# Design review: an antibody Fv against a HicA family toxin

The target is a type II toxin-antitoxin system HicA family toxin from Pseudomonadota.

Target sequence: MRYYLSTGKQDKNITAMRNNPRDWRIEQLESVAAHAGLKVRKNGGSLVVIQRDGCPLEVCVPARKPIKAVYVLQLLALIDWSPD

Starting Fv, numbered sequentially along each chain: VH: QVQLTESGPGLVAPSQSLSITCTVSGFGLNDYFMHWVRQPPGKGLEWLVVIISEGLELYNSALKSRLSISKDNSKSQVFLKMNSLQTDDTAMYYCARDWDLDYWGQGTTLTVSS VL: DIELTQSPATLSVTPGDSVSLSCRASQSIDDDLHWYQQKSHESPRLLIKYASELVSGIPSRFSGSGSGTDFTLSINSVETEDFGMYFCQQTEYIPFTFGGGTKLEIK

A model of the two together, with the target as the first chain:
């Protein structure tokens, strides 16, 4: 994996999410997930599913405002996840 | 089959530090949030901490200065360290899995007494 | 911190009665409210998650309702195995506080 640069907009969003997981929008979670190399799919407009190759967990986020903190924390856990 | 088992020192003197261990099986530690919760004898439940990922832990602010949580994935273990113990830290200590605490260990009793 | 107030503190009933247990939050917690049963000398057991979702393996006589600040656990036709303590817990705001509990006991 390439060394990750820490100055991009999505890196700043990830840092901000770690500091405060409340009051994020679904579009911001989607952008962060895509930036982190996660797979994002949408089901019928109301649910966004985020997954990582090799991880048995999926993050299933209802697409409504505001996004609950639990889903932001699950996204961060998925970003931080490693096998073993 | 999911199992969680707590183990600890049992009896500790006031002002000392302790480490309590939660050993898990049937799931991977990186796949779930892990919590510590305590229950003083005959009283209610007090949430202590959750580990979301390495480096991202959320603490009960009333206890944050005295607590730390960590895990060792290779041993399937989660650790709770508590400093500056007092007699009112006497309780049953539980670990629990995931955001909604869907599985709990049987608990381990900590008695803080001189 | 979110305060969860459970009432009544003790509920004495005869097997076969239907009962409701109340949990009130000091501010809105949406549906981030979970219900646990704890029998004497046992660990808590999750019954209902997110206010109304029955956990797999829990008898259908248990149900949950509510959102915002007012939540109810209902037990339709109480059985002898249901006696024990019941706790609510919220997971909307840190710390993830528990209510003080309701003791369900045989009359």

All structures and binding effects described here come from computation, not measurement.

## The heavy-chain loops and the light-chain contacts

Trial 1. The binder bearing VH F33N, VH S53M, VH W99V and VL D32Q is predicted to stick to the target worse than the incumbent, which is the starting design. In the incumbent, VH F33 and W99 cover a helical patch at target V70, L73 and Q74, VH S53 hydrogen-bonds to target D80, and VL D32 forms a salt bridge with target K68. The variant has no reliable pose. Losing aromatic surface, a hydroxyl and a charge could each matter.

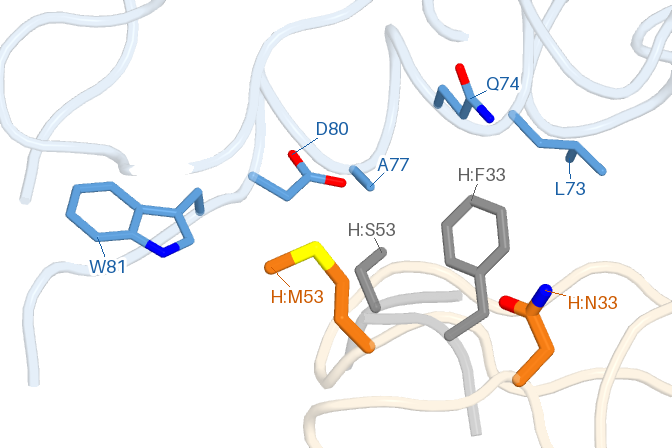
VH S53M and F33N near target L73, Q74, A77, D80 and W81, with old side chains gray, new ones orange and target residues blue. Here and below, any dashes link polar atoms that lie close in one sampled model; the text goes by what most predictions agree on, which may be fewer bonds.

Trial 2. VH N30Y and VL D31T, placed in the incumbent, shift predicted binding unfavorably. VH N30 hydrogen-bonds to the backbone of target S82, and VL D31 is another salt-bridge partner for target K68. Threonine cannot supply that charge, but the variant's placement is too uncertain to blame either edit.

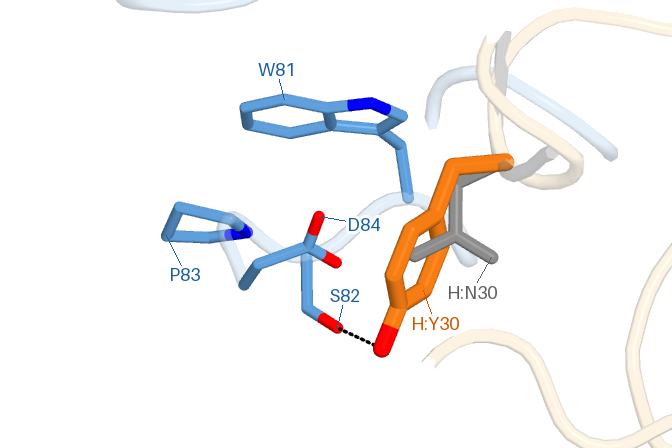
VH N30Y beside target W81, S82, P83 and D84.

Trial 3. With VH S53K, VL D31S, VL D32G and VL Y93F in place, predicted binding falls. The edits strip two acids from around target K68 and remove the VL Y93 hydroxyl, a likely source of its hydrogen bond to target R22. Lysine could in principle pair with target D80, but no dependable structure emerges to show it.

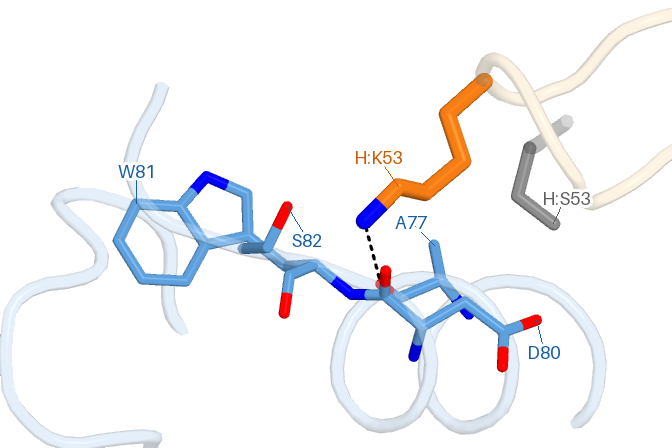
VH S53K with target A77, D80, W81 and S82.

Trial 4. The edits are VH N30I, VH I52F, VL E92Q and VL Y93E, and predicted affinity worsens. In the incumbent, VH I52 rests against target L73, while VL E92 holds target R22 through a salt bridge and a backbone hydrogen bond. The edits move that acid one position along, enlarge VH 52 and remove the polar side chain at VH 30. With the pose unresolved, the cause stays open.

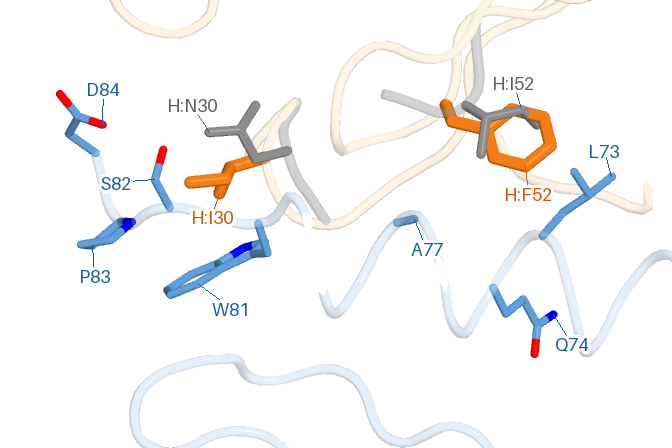
VH I52F and N30I, overlaid on the earlier pose, near target L73, Q74, A77 and W81 to D84.

Trial 5. VH Y32V with VH S53Y yields a binder expected to grip the target less firmly. VH Y32 only grazes target L57, whereas VH S53 sits against target D80. A ring may crowd the serine's site, though the edits are not separated and the complex cannot be modelled with confidence.

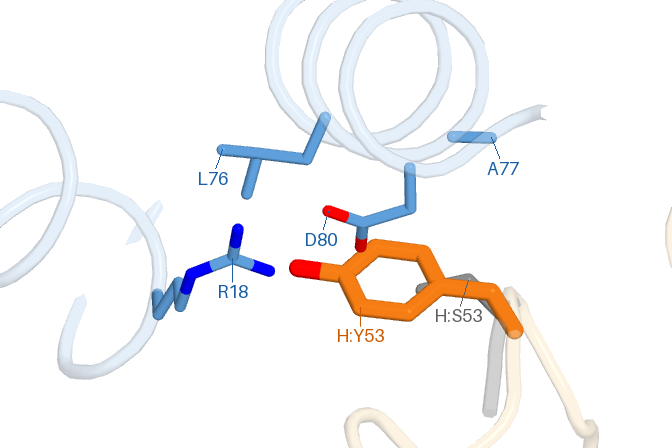
VH S53Y, overlaid on the earlier pose, among target R18, L76, A77 and D80.

## Side chains facing target R22, K68 and the L73 helix

Trial 6. The binder bearing VL Y93E alone is predicted to stick worse than the incumbent. Tyrosine both lies against target R22 and hydrogen-bonds to it. Glutamate offers a complementary charge but gives no trustworthy pose, which suggests that charge is no substitute for the ring here.

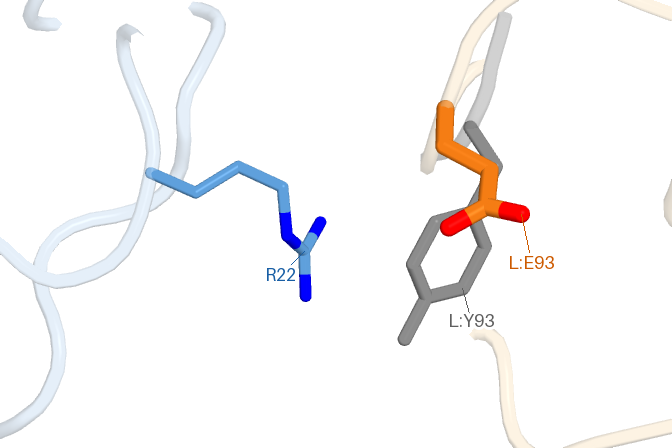
VL Y93E, overlaid on the earlier pose, beside target R22.

Trial 7. VH F33T shifts computed binding unfavorably. Phenylalanine spans target L73 and Q74, and threonine is probably too short to cover the same stretch of helix. The variant's own contacts are uncertain.

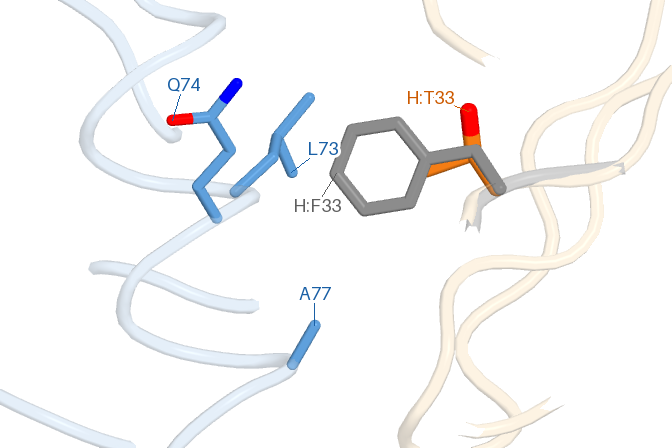
VH F33T, overlaid on the earlier pose, facing target L73, Q74 and A77.

Trial 8. With VH S53T in place, predicted binding falls. Threonine keeps a hydroxyl that could reach target D80, yet the model no longer settles on a pose. The added methyl may crowd the site or turn the hydroxyl away. A tight fit would also be consistent with the larger residues tried here in combination.

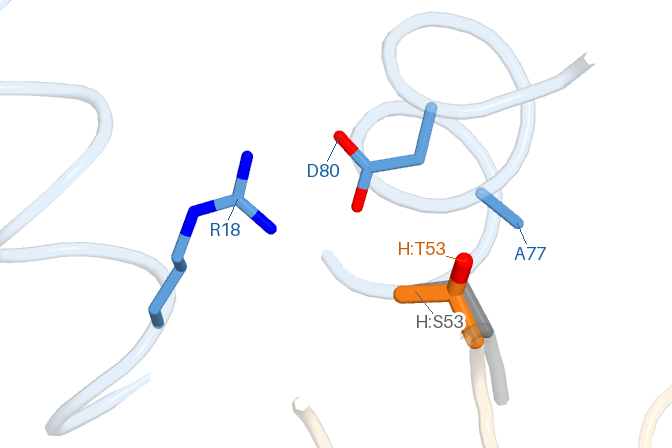
VH S53T near target R18, A77 and D80.

Trial 9. The edit is VL D32P, and predicted affinity worsens. Aspartate nestles against target K68 and pairs with its charge. Proline is neutral and also constrains the loop backbone, so either effect could explain the loss of a well-defined pose.

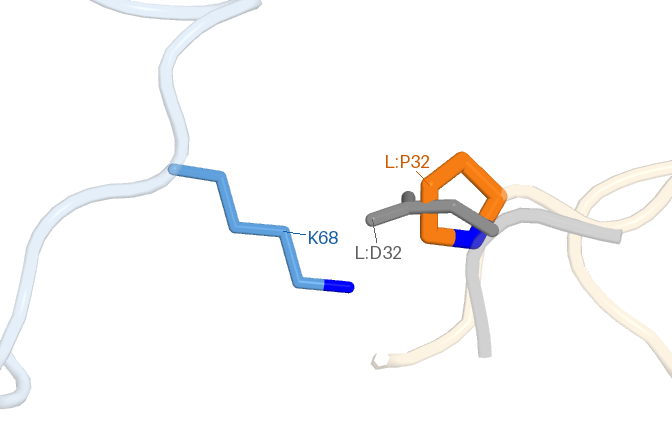
VL D32P, overlaid on the earlier pose, next to target K68.

Trial 10. VH F33Q, VH I52M, VL D32E and VL Y93W yield a binder predicted to grip less firmly. Both VH edits alter the cover over target L73, while the VL edits lengthen the acid at target K68 and enlarge the ring at target R22. No firm pose results, so this says little about any one edit.

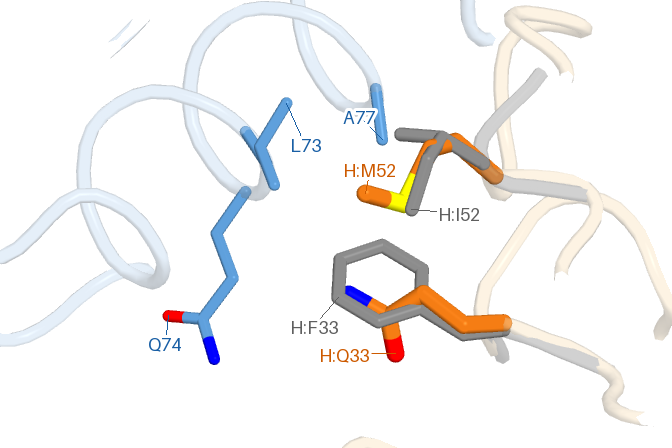
VH F33Q and I52M, overlaid on the earlier pose, by target L73, Q74 and A77.

Trial 11. The binder bearing VH I52T is expected to stick worse than the incumbent. Threonine keeps isoleucine's branching but is smaller and more polar, which plausibly suits target L73 less well. The docking is too doubtful to confirm this.

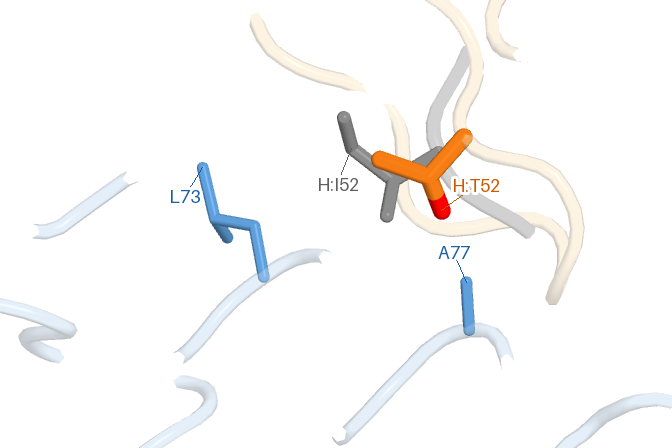
VH I52T, overlaid on the earlier pose, facing target L73 and A77.

## The patch around target L57 and W81, and CDR-H2

Trial 12. VH D31Y shifts predicted binding favorably. Aspartate touches target P56 and L57 and hydrogen-bonds to target W81. Tyrosine gives up that bond but lies against target C55, P56, L57 and W81, and VH N30 now meets target W81 too. This largely nonpolar patch appears to prefer a ring to a charge. The edit is carried forward.

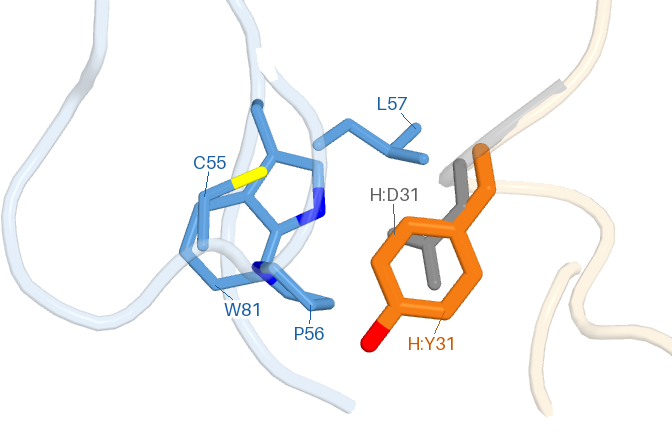
VH D31Y against target C55, P56, L57 and W81.

Trial 13. With VH G55R and VH L58Y in place, predicted binding rises sharply. Glycine has no steady contact, whereas arginine reaches target D80 and forms a salt bridge, despite the like charge of target R18 nearby. Tyrosine keeps leucine's contact with target L73, extends to target P21 and hydrogen-bonds to the backbone of target R18. Either edit could account for the gain, and both join the incumbent.

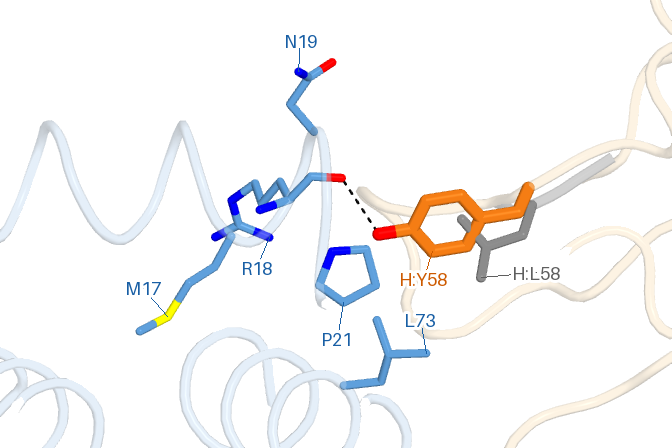
VH L58Y among target M17, R18, N19, P21 and L73.

Trial 14. The edits are VH Y31L and VL E92Y, and predicted affinity is roughly maintained. Leucine still meets target P56, L57 and W81, though not C55. The VL tyrosine trades the salt bridge with target R22 for packing and still makes a hydrogen bond to it. Elsewhere, VL D30 loses a salt bridge to target K68 and VL Y93 its hydrogen bond to target R22. The incumbent stays.

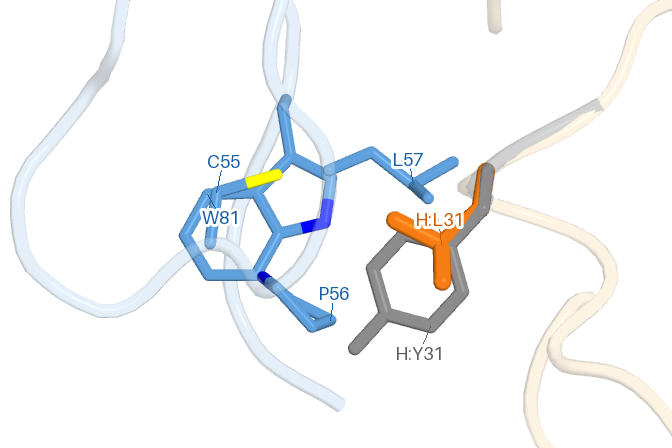
VH Y31L with target C55, P56, L57 and W81.

Trial 15. VH Y31G, F33M, I52N and Y58W yield a binder predicted to grip far less firmly. Together they remove the side chain facing target W81, rework the nonpolar cover on target L73 and drop the hydroxyl near the target R18 backbone. No credible pose remains, and the loss cannot be divided among them.

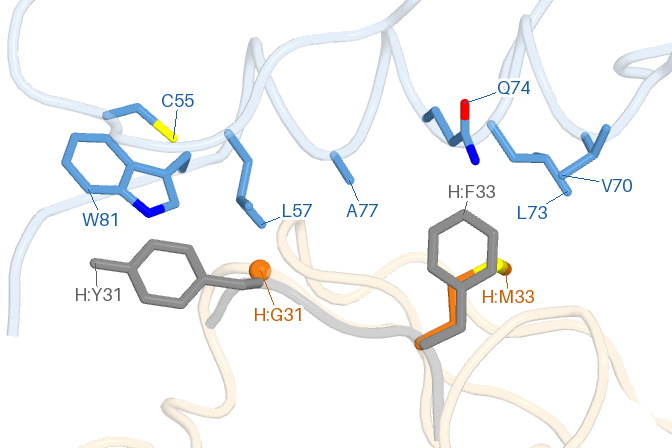
VH Y31G and F33M, overlaid on the earlier pose, near target C55, L57, V70, L73, Q74, A77 and W81.

Trial 16. The binder bearing VH Y31L alone is predicted to stick about as well as the incumbent, which is kept. Leucine retains target P56 and L57 but here misses target C55 and W81. Nonpolar bulk over the first pair therefore seems to matter more than aromaticity. Comparison with trial 14 also suggests that VL E92Y is close to neutral.

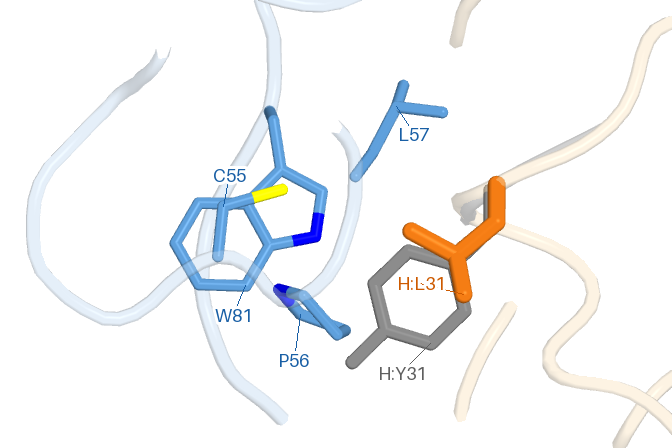
VH Y31L beside target C55, P56, L57 and W81.

## The basic residues opposite VL, and the interface rim

Trial 17. VL D32W shifts predicted binding very unfavorably. Tryptophan touches more of the target, reaching V70 and Y71 as well as K68, while VH I52 gains contact with target A77 and VL D30 with target K68. However, the salt bridge from VL 32 disappears, along with those from VL D31 to target K68 and VL E92 to target R22. The extra packing apparently cannot repay the disrupted charge network.

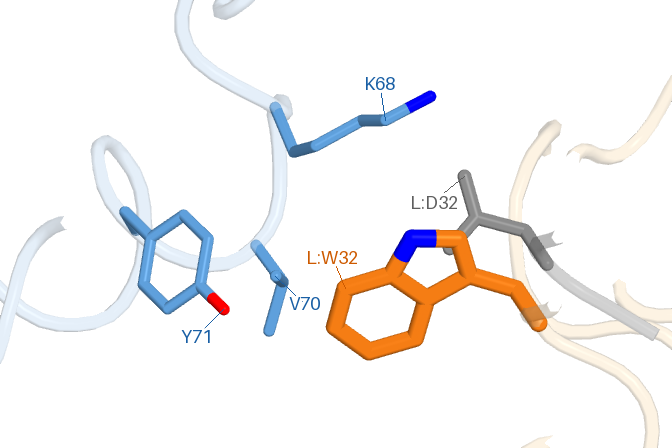
VL D32W against target K68, V70 and Y71.

Trial 18. With VH E54I, VH D102Y, VL E92Y and VL I94T in place, predicted binding rises, and this variant becomes the incumbent. VH 54 goes from no steady contact to brushing target D80, and removing an acid near that aspartate may ease repulsion. VL Y92 lies against target R22 in place of glutamate's salt bridge and backbone hydrogen bond. VH 102 and VL 94 make no lasting contact before or after.

Around them, VL D30 switches its salt bridge from target K68 to R22, VH Y32 settles against target L57, and VH S53 meets target A77. VH R55 loses its salt bridge to target D80, and VH L56 leaves target L76. These mixed changes do not single out a cause for the gain.

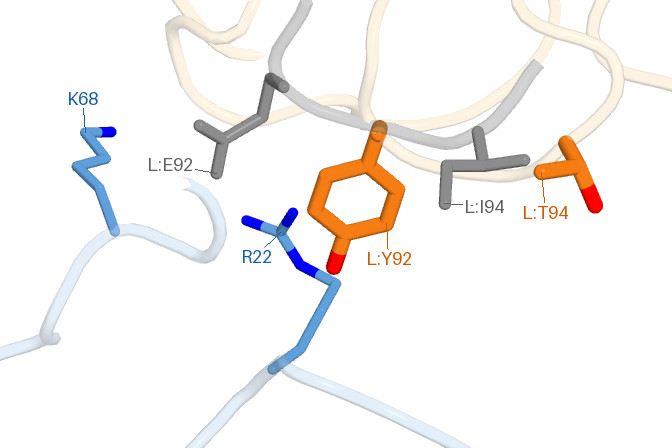
VL E92Y and I94T with target R22 and K68.

## The resulting complex

The best design is that of trial 18, carrying VH D31Y, E54I, G55R, L58Y and D102Y with VL E92Y and I94T. It is predicted to bind far better than the start, with a confidently modelled interface.

Final sequence: VH: QVQLTESGPGLVAPSQSLSITCTVSGFGLNYYFMHWVRQPPGKGLEWLVVIISIRLEYYNSALKSRLSISKDNSKSQVFLKMNSLQTDDTAMYYCARDWDLYYWGQGTTLTVSS VL: DIELTQSPATLSVTPGDSVSLSCRASQSIDDDLHWYQQKSHESPRLLIKYASELVSGIPSRFSGSGSGTDFTLSINSVETEDFGMYFCQQTYYTPFTFGGGTKLEIK

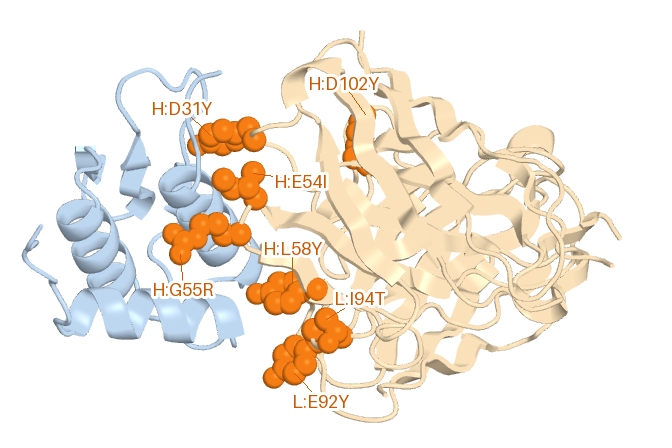
The whole final complex, with the target pale blue, the binder pale orange and side chains that differ from the start as orange spheres.

## What the target wants

The predictions favor nonpolar cover over target V70, L73 and Q74, supplied by VH F33, I52 and W99. Threonine at VH 33 or 52 is disfavored, while W99 is only ever changed alongside other residues. At VH 31, the patch around target L57 favors a sizeable hydrophobic side chain, with tyrosine ahead of aspartate and leucine about equal to tyrosine.

Facing target D80, the predictions favor keeping the small serine at VH 53, where even threonine costs. VH R55 and Y58 are favored as a pair. The tyrosine keeps its hydrogen bond to the target R18 backbone in the final model, whereas the arginine's salt bridge appears dispensable.

Target K68 and R22 favor acids and rings in specific places. VL D30, D31 and D32 supply the salt bridges, and VL Y92 and Y93 lie against the arginine, although glutamate also serves at VL 92. The predictions argue against glutamate at VL 93 and against proline or tryptophan at VL 32, even when the replacement touches more of the target.